The target was the regulator of replication initiation timing from Bacillota.

Target sequence: MREEIKNLEDLLEEFYRKLNLIKKQYNELLIENERLQKENKWLKEQLPYSKPKKEVSPIKEGQDALARLYNEGFHICHLHYGSLRTEGDCLFCISLLKK

Starting binder sequence: GPSKVMTLSKFIEFAKAFLLIQRGEAKLKLEKAPDKKLERAFKKNERRILKHLRKLERALARGEKDVSEEDVEIFKQFQIELEALLA

Structure prediction before any mutation:
């Protein structure tokens, strides 16, 4: 009788300890989840499409990429959209690059 | 001529460059004059473009080398729509 009561009390103490550990871990996960959600929101607001670059603006990065593609011999204009250039410079593409 | 287009890899690079420019221009425009309708319309079109880009990236991962004429036309229309939104 007395041993059974003591054994039950020991089990309750161990259960309570485990419950508090789980509560602590749950709260830590909630805090980390909130931090990650805020960071995700901030990163989405900072997008360019590619990985962040330290100081290159997204517009300039994209314009430089289009200029490289044009110099590789491709059209970037809507009229010929991605086709290989066959007759030297394209005035429509150059017009887009001047912007 | 018209039958000679970018490889699939280069076309993905091209589409990403345009999207990067359009995102930057949208950000600048919305900072100068906040407009929830414009922001929603841009994000809707952006999701469509990103969904199709993921399709092309999976095709590239499978070893495909060429972009279809249909996909080229789809992306051309996406870009026209985004430019119209930001005009």
């Amino acid at each position: 009788m007395r041993e059974e009561i003591k054994n039950l009390e020991d089990l309750l103490e161990e259960f309570y300890r485990k419950l508090n550990l789980i509560k602590k871990q749950y709260n830590e996960l909630l805090i980390e989840n909130e931090r990650l959600q805020k960071e995700n929101k901030w990163l989405k607001e900072q997008l360019p499409y590619s990985k962040p670059k330290k100081e290159v603006s997204p517009i300039k990065e994209g314009q430089d990429a289009l200029a490289r593609l044009y110099n590789e011999g491709f059209h970037i204009c809507h009229l010929h959209y991605g086709s290989l250039r066959t007759e030297g410079d394209c005035l429509f593409c150059i017009s887009l690059l001047k912007k | 001529g018209p039958s000679k287009v970018m490889t699939l890899s280069k076309f993905i690079e091209f589409a990403k460059a345009f999207l990067l420019i359009q995102r930057g221009e949208a950000k600048l425009k919305l900072e100068k004059a906040p407009d929830k309708k414009l922001e929603r319309a841009f994000k809707k079109n952006e999701r469509r473009i990103l969904k199709h880009l993921r399709k092309l990236e999976r095709a590239l991962a499978r070893g495909e080398k060429d972009v279809s004429e249909e996909d080229v036309e789809i992306f051309k229309q996406f870009q026209i729509e985004l430019e119209a939104l930001l005009a």

All structures here were predicted, and every binding outcome was computed from them rather than measured.

## Variant 1: positions 17 and 79

With the binder's alanine 17 changed to leucine and glutamine 79 to isoleucine, the target was predicted to be engaged far worse than by the starting design. Ala17 had rested against target Leu66, and Gln79 had hydrogen-bonded to target Tyr81. The variant could not be placed reliably on the target, so crowding by leucine and loss of the polar glutamine remained only possible causes. Both changes were dropped.

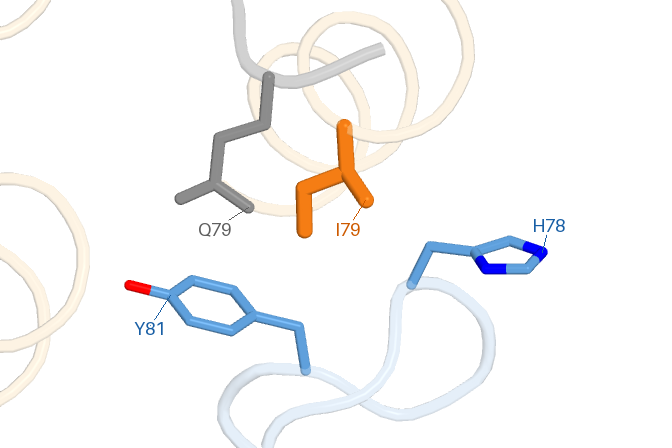
Glutamine 79 to isoleucine, with the old side chain in gray, the new one in orange, and target His78 and Tyr81 in blue. Throughout, dashed lines are the polar contacts of just the one model drawn; some don't hold up in repeat predictions, and the text doesn't count them.

## Variant 2: position 14

Predicted binding strength for the phenylalanine 14 to methionine variant was far higher than for the starting design. In the binder's first helix, Phe14 had touched target Leu66, Leu69, Ile76 and Tyr81, and Met14 kept all but Leu66. Binder Ala17 gained contact with target Gly62 and binder Phe18 with target Tyr81, although Gln79 lost its hydrogen bond. Flexible methionine may have let the helix settle into this hydrophobic patch better than a rigid ring did. The change was kept.

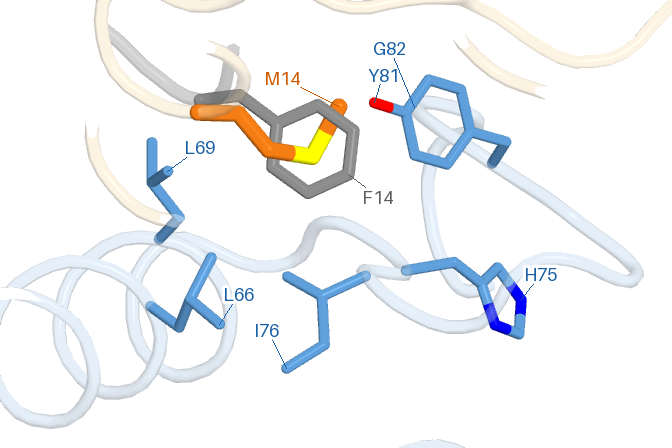
Phenylalanine 14 to methionine, among target Leu66, Leu69, Ile76 and Tyr81.

## Variant 3: positions 75 and 76

For phenylalanine 75 to methionine with lysine 76 to arginine, binding was expected to be stronger than that of the best design so far. Both positions, in the binder's third helix, lay against target Tyr81 before and after. Lys76's hydrogen bond to the backbone of target His78 was absent with arginine in this model, so the contacts did not explain the gain. Both changes were carried forward.

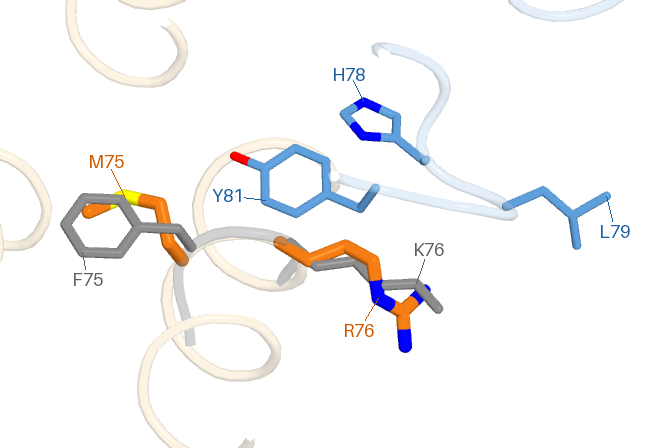
Phenylalanine 75 to methionine and lysine 76 to arginine, with target His78, Leu79 and Tyr81.

## Variant 4: position 17

With alanine 17 changed to glutamate, the modelled binder fell far short of the best design so far. Ala17 had fitted against Gly62 and Leu66 on a target helix, whereas glutamate gave no dependable bound arrangement. This snug site probably had little room for a longer side chain, especially a charged one, which would also fit the leucine result in variant 1. Alanine stayed.

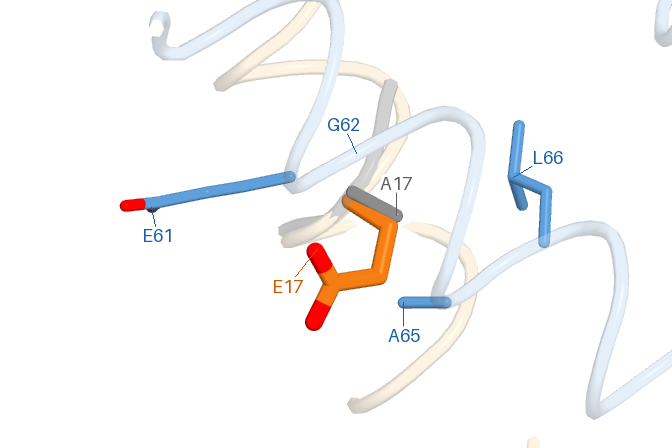
Alanine 17 to glutamate, with target Glu61, Gly62, Ala65 and Leu66.

## Variant 5: positions 11 and 83

Changing phenylalanine 11 to tyrosine and glutamate 83 to glutamine greatly weakened predicted binding relative to the best design so far. Binder Tyr11 still met target Tyr81, but Gln83 gave up glutamate's hydrogen bond and packing with target His78 and only grazed target Lys99. Contact with target Ile59 also passed from binder Ile21 to Glu25. Either the added hydroxyl or the lost histidine contact could have been costly, and neither change was kept.

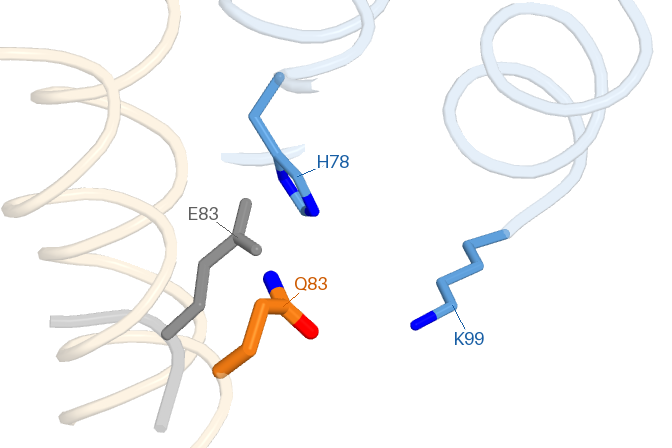
Glutamate 83 to glutamine, with target His78 and Lys99.

## Variant 6: positions 13 and 76

With glutamate 13 changed to alanine and arginine 76 to glycine, the target was predicted to be held less well than by the best design so far. Binder Glu13 had leaned on target Leu69, while Ala13 found no consistent partner. Gly76 hardly reached target Tyr81, and binder Glu83 lost its packing against target His78. Shorter side chains covered less of the target, and glycine may also have loosened the helix. Both changes were discarded.

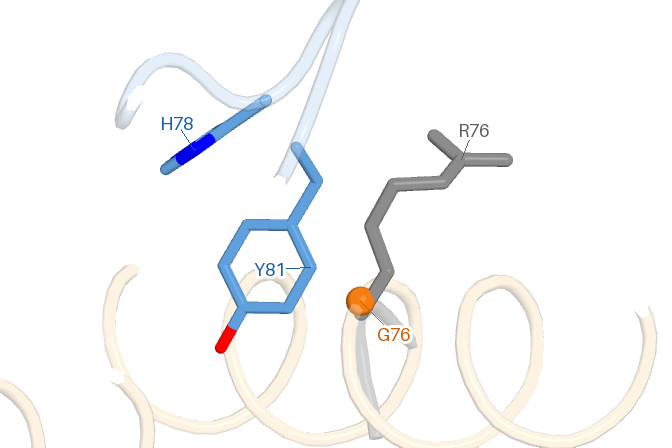
Arginine 76 to glycine, with target His78 and Tyr81.

## Variant 7: position 20

Computed binding strength for the leucine 20 to phenylalanine variant was lower than for the best design so far. Leu20, in the binder's first helix, had nestled against target Pro58, Glu61 and Gly62. Phe20 kept the first two but lost Gly62, suggesting that a broad, flat ring followed this surface less closely. Leucine was retained.

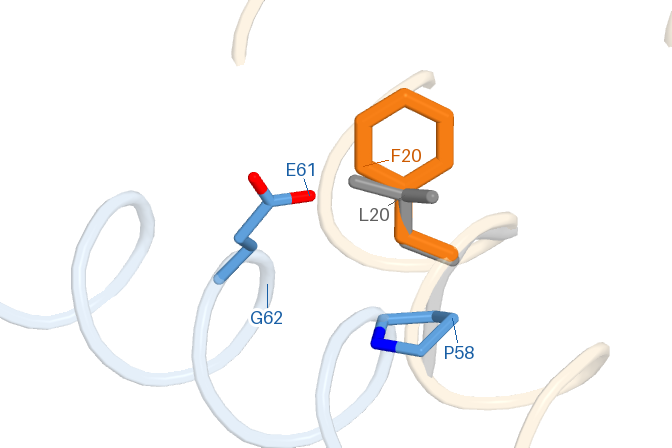
Leucine 20 to phenylalanine, with target Pro58, Glu61 and Gly62.

## Variant 8: position 5

For valine 5 to tyrosine, binding was expected to be tighter than that of the best design so far. In the binder's opening loop, Val5 had brushed target Gly82, Ser83 and Leu84. Tyr5 touched these just as lightly and also skimmed target Tyr81. The larger ring may have covered more of the target loop, but such faint contacts explained little. The change was kept.

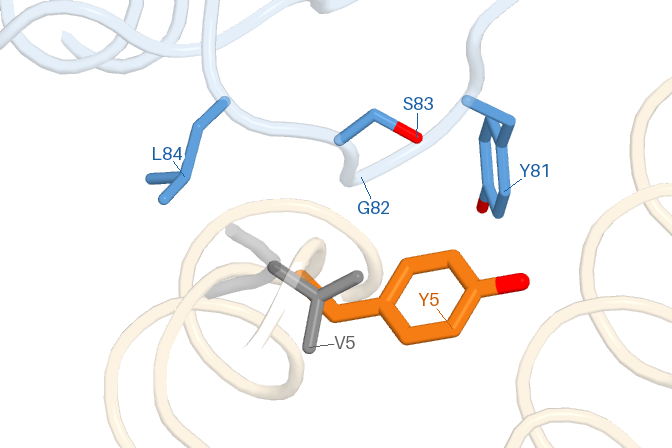
Valine 5 to tyrosine, with target Tyr81, Gly82, Ser83 and Leu84.

## Variant 9: positions 7 and 15

With threonine 7 changed to proline and alanine 15 to asparagine, the binder was predicted to outbind the best design so far. Neither original residue had made lasting contact with the target. Now binder Pro7 sat against target Phe74, and binder Asn15 hydrogen-bonded to target Tyr81. Binder Phe11 also reached target Gly82, while binder Met75 eased away from target Tyr81. Proline can stiffen a loop and pairs well with aromatic rings, but either change could have supplied the gain. Both were carried forward.

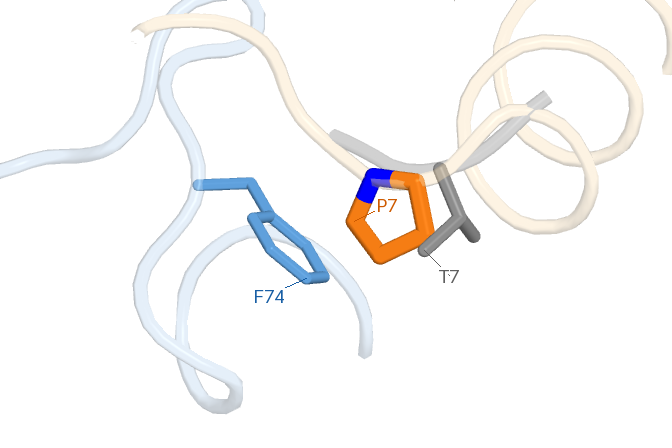
Threonine 7 to proline, with target Phe74.

## Variant 10: position 15

Changing asparagine 15 to threonine left predicted binding about the same as for the best design so far. The shorter Thr15 lost the hydrogen bond to target Tyr81 and made only glancing contact with it. That bond therefore seemed to contribute little, a reminder that polar groups must give up water to pair with each other. Asparagine stayed.

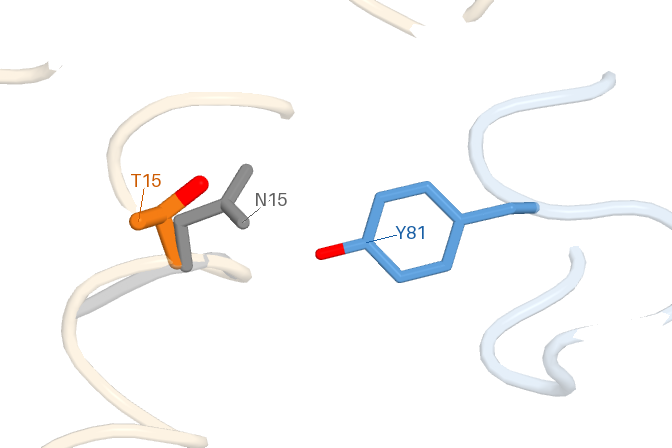
Asparagine 15 to threonine, with target Tyr81.

## Variant 11: positions 11 and 80

With phenylalanine 11 changed to threonine and isoleucine 80 to histidine, modelled engagement of the target was worse than for the best design so far. Binder Phe11 had covered target Tyr81 and Gly82, but the small Thr11 held on to neither. Binder His80 still met target His78, though binder Glu83 lost both its hydrogen bond and its packing there. The missing ring was a plausible cause, but it was not tested alone. Neither change was kept.

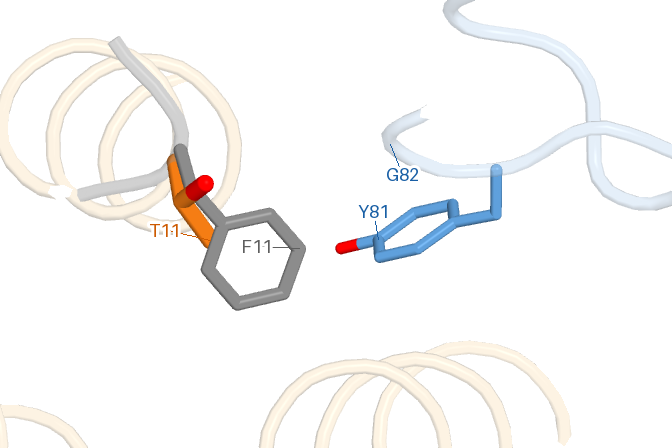
Phenylalanine 11 to threonine, with target Tyr81 and Gly82.

## Variant 12: positions 7 and 11

Predicted binding strength for proline 7 to phenylalanine with phenylalanine 11 to methionine was lower than for the best design so far. Phe7 lost proline's contact with target Phe74, and Met11 kept target Tyr81 but not Gly82. Binder Tyr5, Lys10 and Val72 also lost their packing against target Gly82, Phe74 and Tyr81, respectively. The pair seemed to unsettle the fit along the target loop, and both changes were dropped.

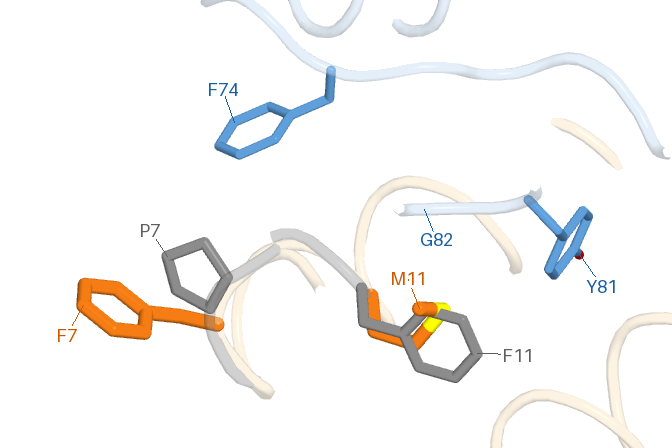
Proline 7 to phenylalanine and phenylalanine 11 to methionine, with target Phe74, Tyr81 and Gly82.

## Variant 13: position 83

For glutamate 83 to aspartate, binding was expected to be on par with that of the best design so far. Near the end of the binder's third helix, Asp83 preserved both the hydrogen bond and the packing with target His78. The shorter acid apparently still had enough reach. Glutamate was retained.

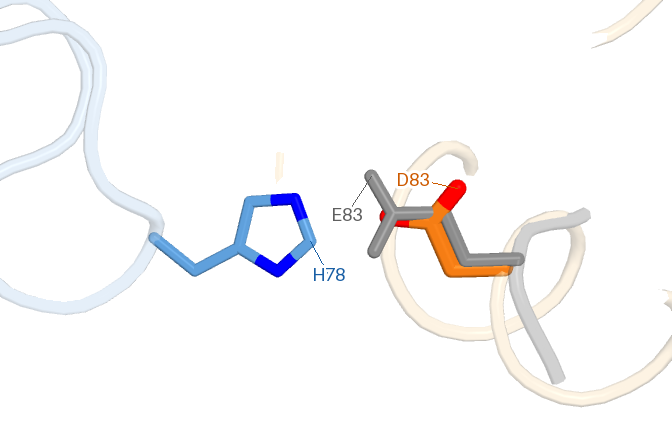
Glutamate 83 to aspartate, with target His78.

## Variant 14: position 75

With methionine 75 changed to tyrosine, the modelled binder roughly matched the best design so far. Both side chains only skirted target Tyr81. Binder Gln79 gained contact with that tyrosine, while binder Arg76 lost a hydrogen bond to the backbone of target His78 that was present in the best design by this stage. These shifts may have offset each other. Methionine stayed.

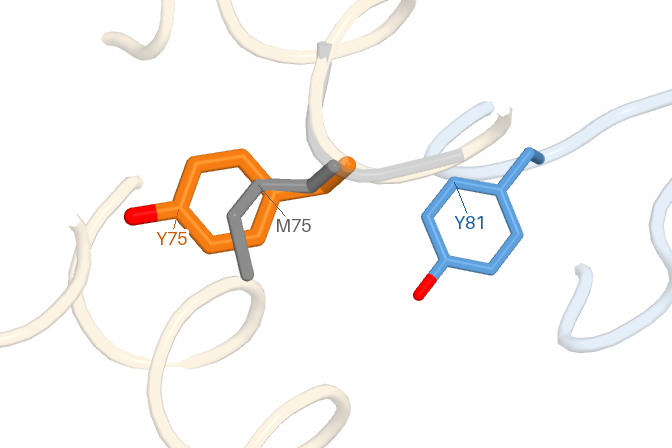
Methionine 75 to tyrosine, with target Tyr81.

## Variant 15: position 83

Changing glutamate 83 to glutamine alone had no clear effect on predicted binding relative to the best design so far. Gln83 made no persistent target contact, so the hydrogen bond to target His78 appeared dispensable. This pointed to binder Tyr11 as the likelier source of the large loss in variant 5, although the surrounding sequence had since changed. Glutamate was kept.

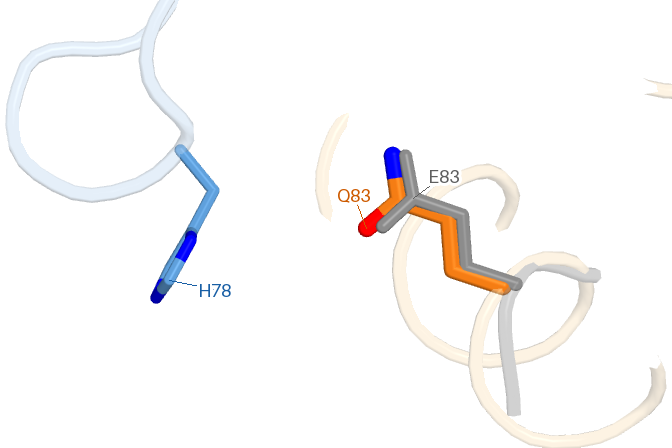
Glutamate 83 to glutamine, with target His78.

## Variant 16: positions 4 and 80

With lysine 4 changed to isoleucine and isoleucine 80 to tyrosine, the target was predicted to be engaged about as well as by the best design so far. Binder position 4 kept its hydrogen bond to target Leu84, which joined backbone to backbone and did not involve the side chain. Binder Tyr80 met target His78 more lightly than isoleucine had, and binder Glu83 lost its packing there, at no evident net cost. Neither change was adopted.

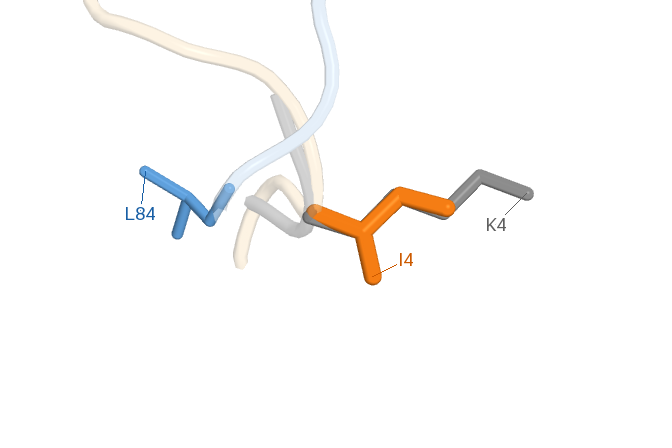
Lysine 4 to isoleucine beside target Leu84, with the old binder overlaid on the new pose.

## The best design and what the predictions favored

Variant 9 was the best design overall, with predicted binding far stronger than that of the starting design. It carried valine 5 to tyrosine, threonine 7 to proline, phenylalanine 14 to methionine, alanine 15 to asparagine, phenylalanine 75 to methionine and lysine 76 to arginine.

Final binder sequence: GPSKYMPLSKFIEMNKAFLLIQRGEAKLKLEKAPDKKLERAFKKNERRILKHLRKLERALARGEKDVSEEDVEIMRQFQIELEALLA

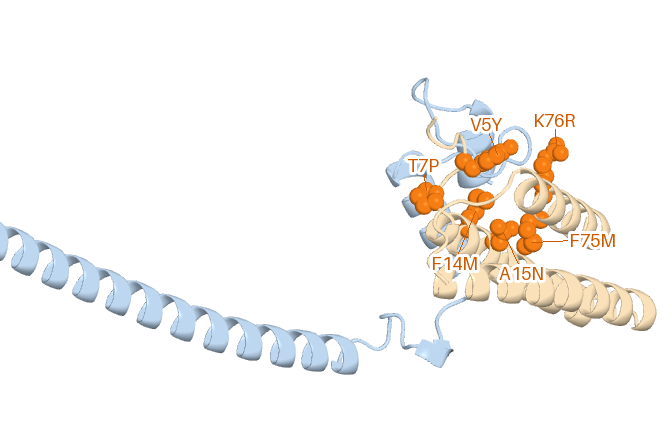
The whole final complex, with the target in pale blue, the binder in pale orange and side chains that differ from the start as orange spheres.

The predictions favored a first helix with a closely fitted hydrophobic face. That meant methionine at 14 against target Leu69, Ile76 and Tyr81, a small alanine at 17 against target Gly62 and Leu66, and leucine at 20 beside target Pro58. Phenylalanine seemed preferred at 11, though it was only replaced alongside other changes. Binder Phe18 and Ile21 extended this face but were never varied.

In the binder's opening loop, positions 4 and 6 made backbone hydrogen bonds to target Leu84 and Gly82, and nearby binder Lys10 formed a salt bridge with target Glu72. The favored designs had tyrosine at 5 and, from paired changes, proline at 7 against target Phe74 and arginine at 76 against target Tyr81. Binder positions 4, 15, 75, 80 and 83 tolerated at least some substitution.

The predictions argued against aromatic rings at binder positions 14 and 20 and a large or charged residue at 17. Less certainly, they also disfavored replacing Phe11 or trimming positions 13 and 76 together.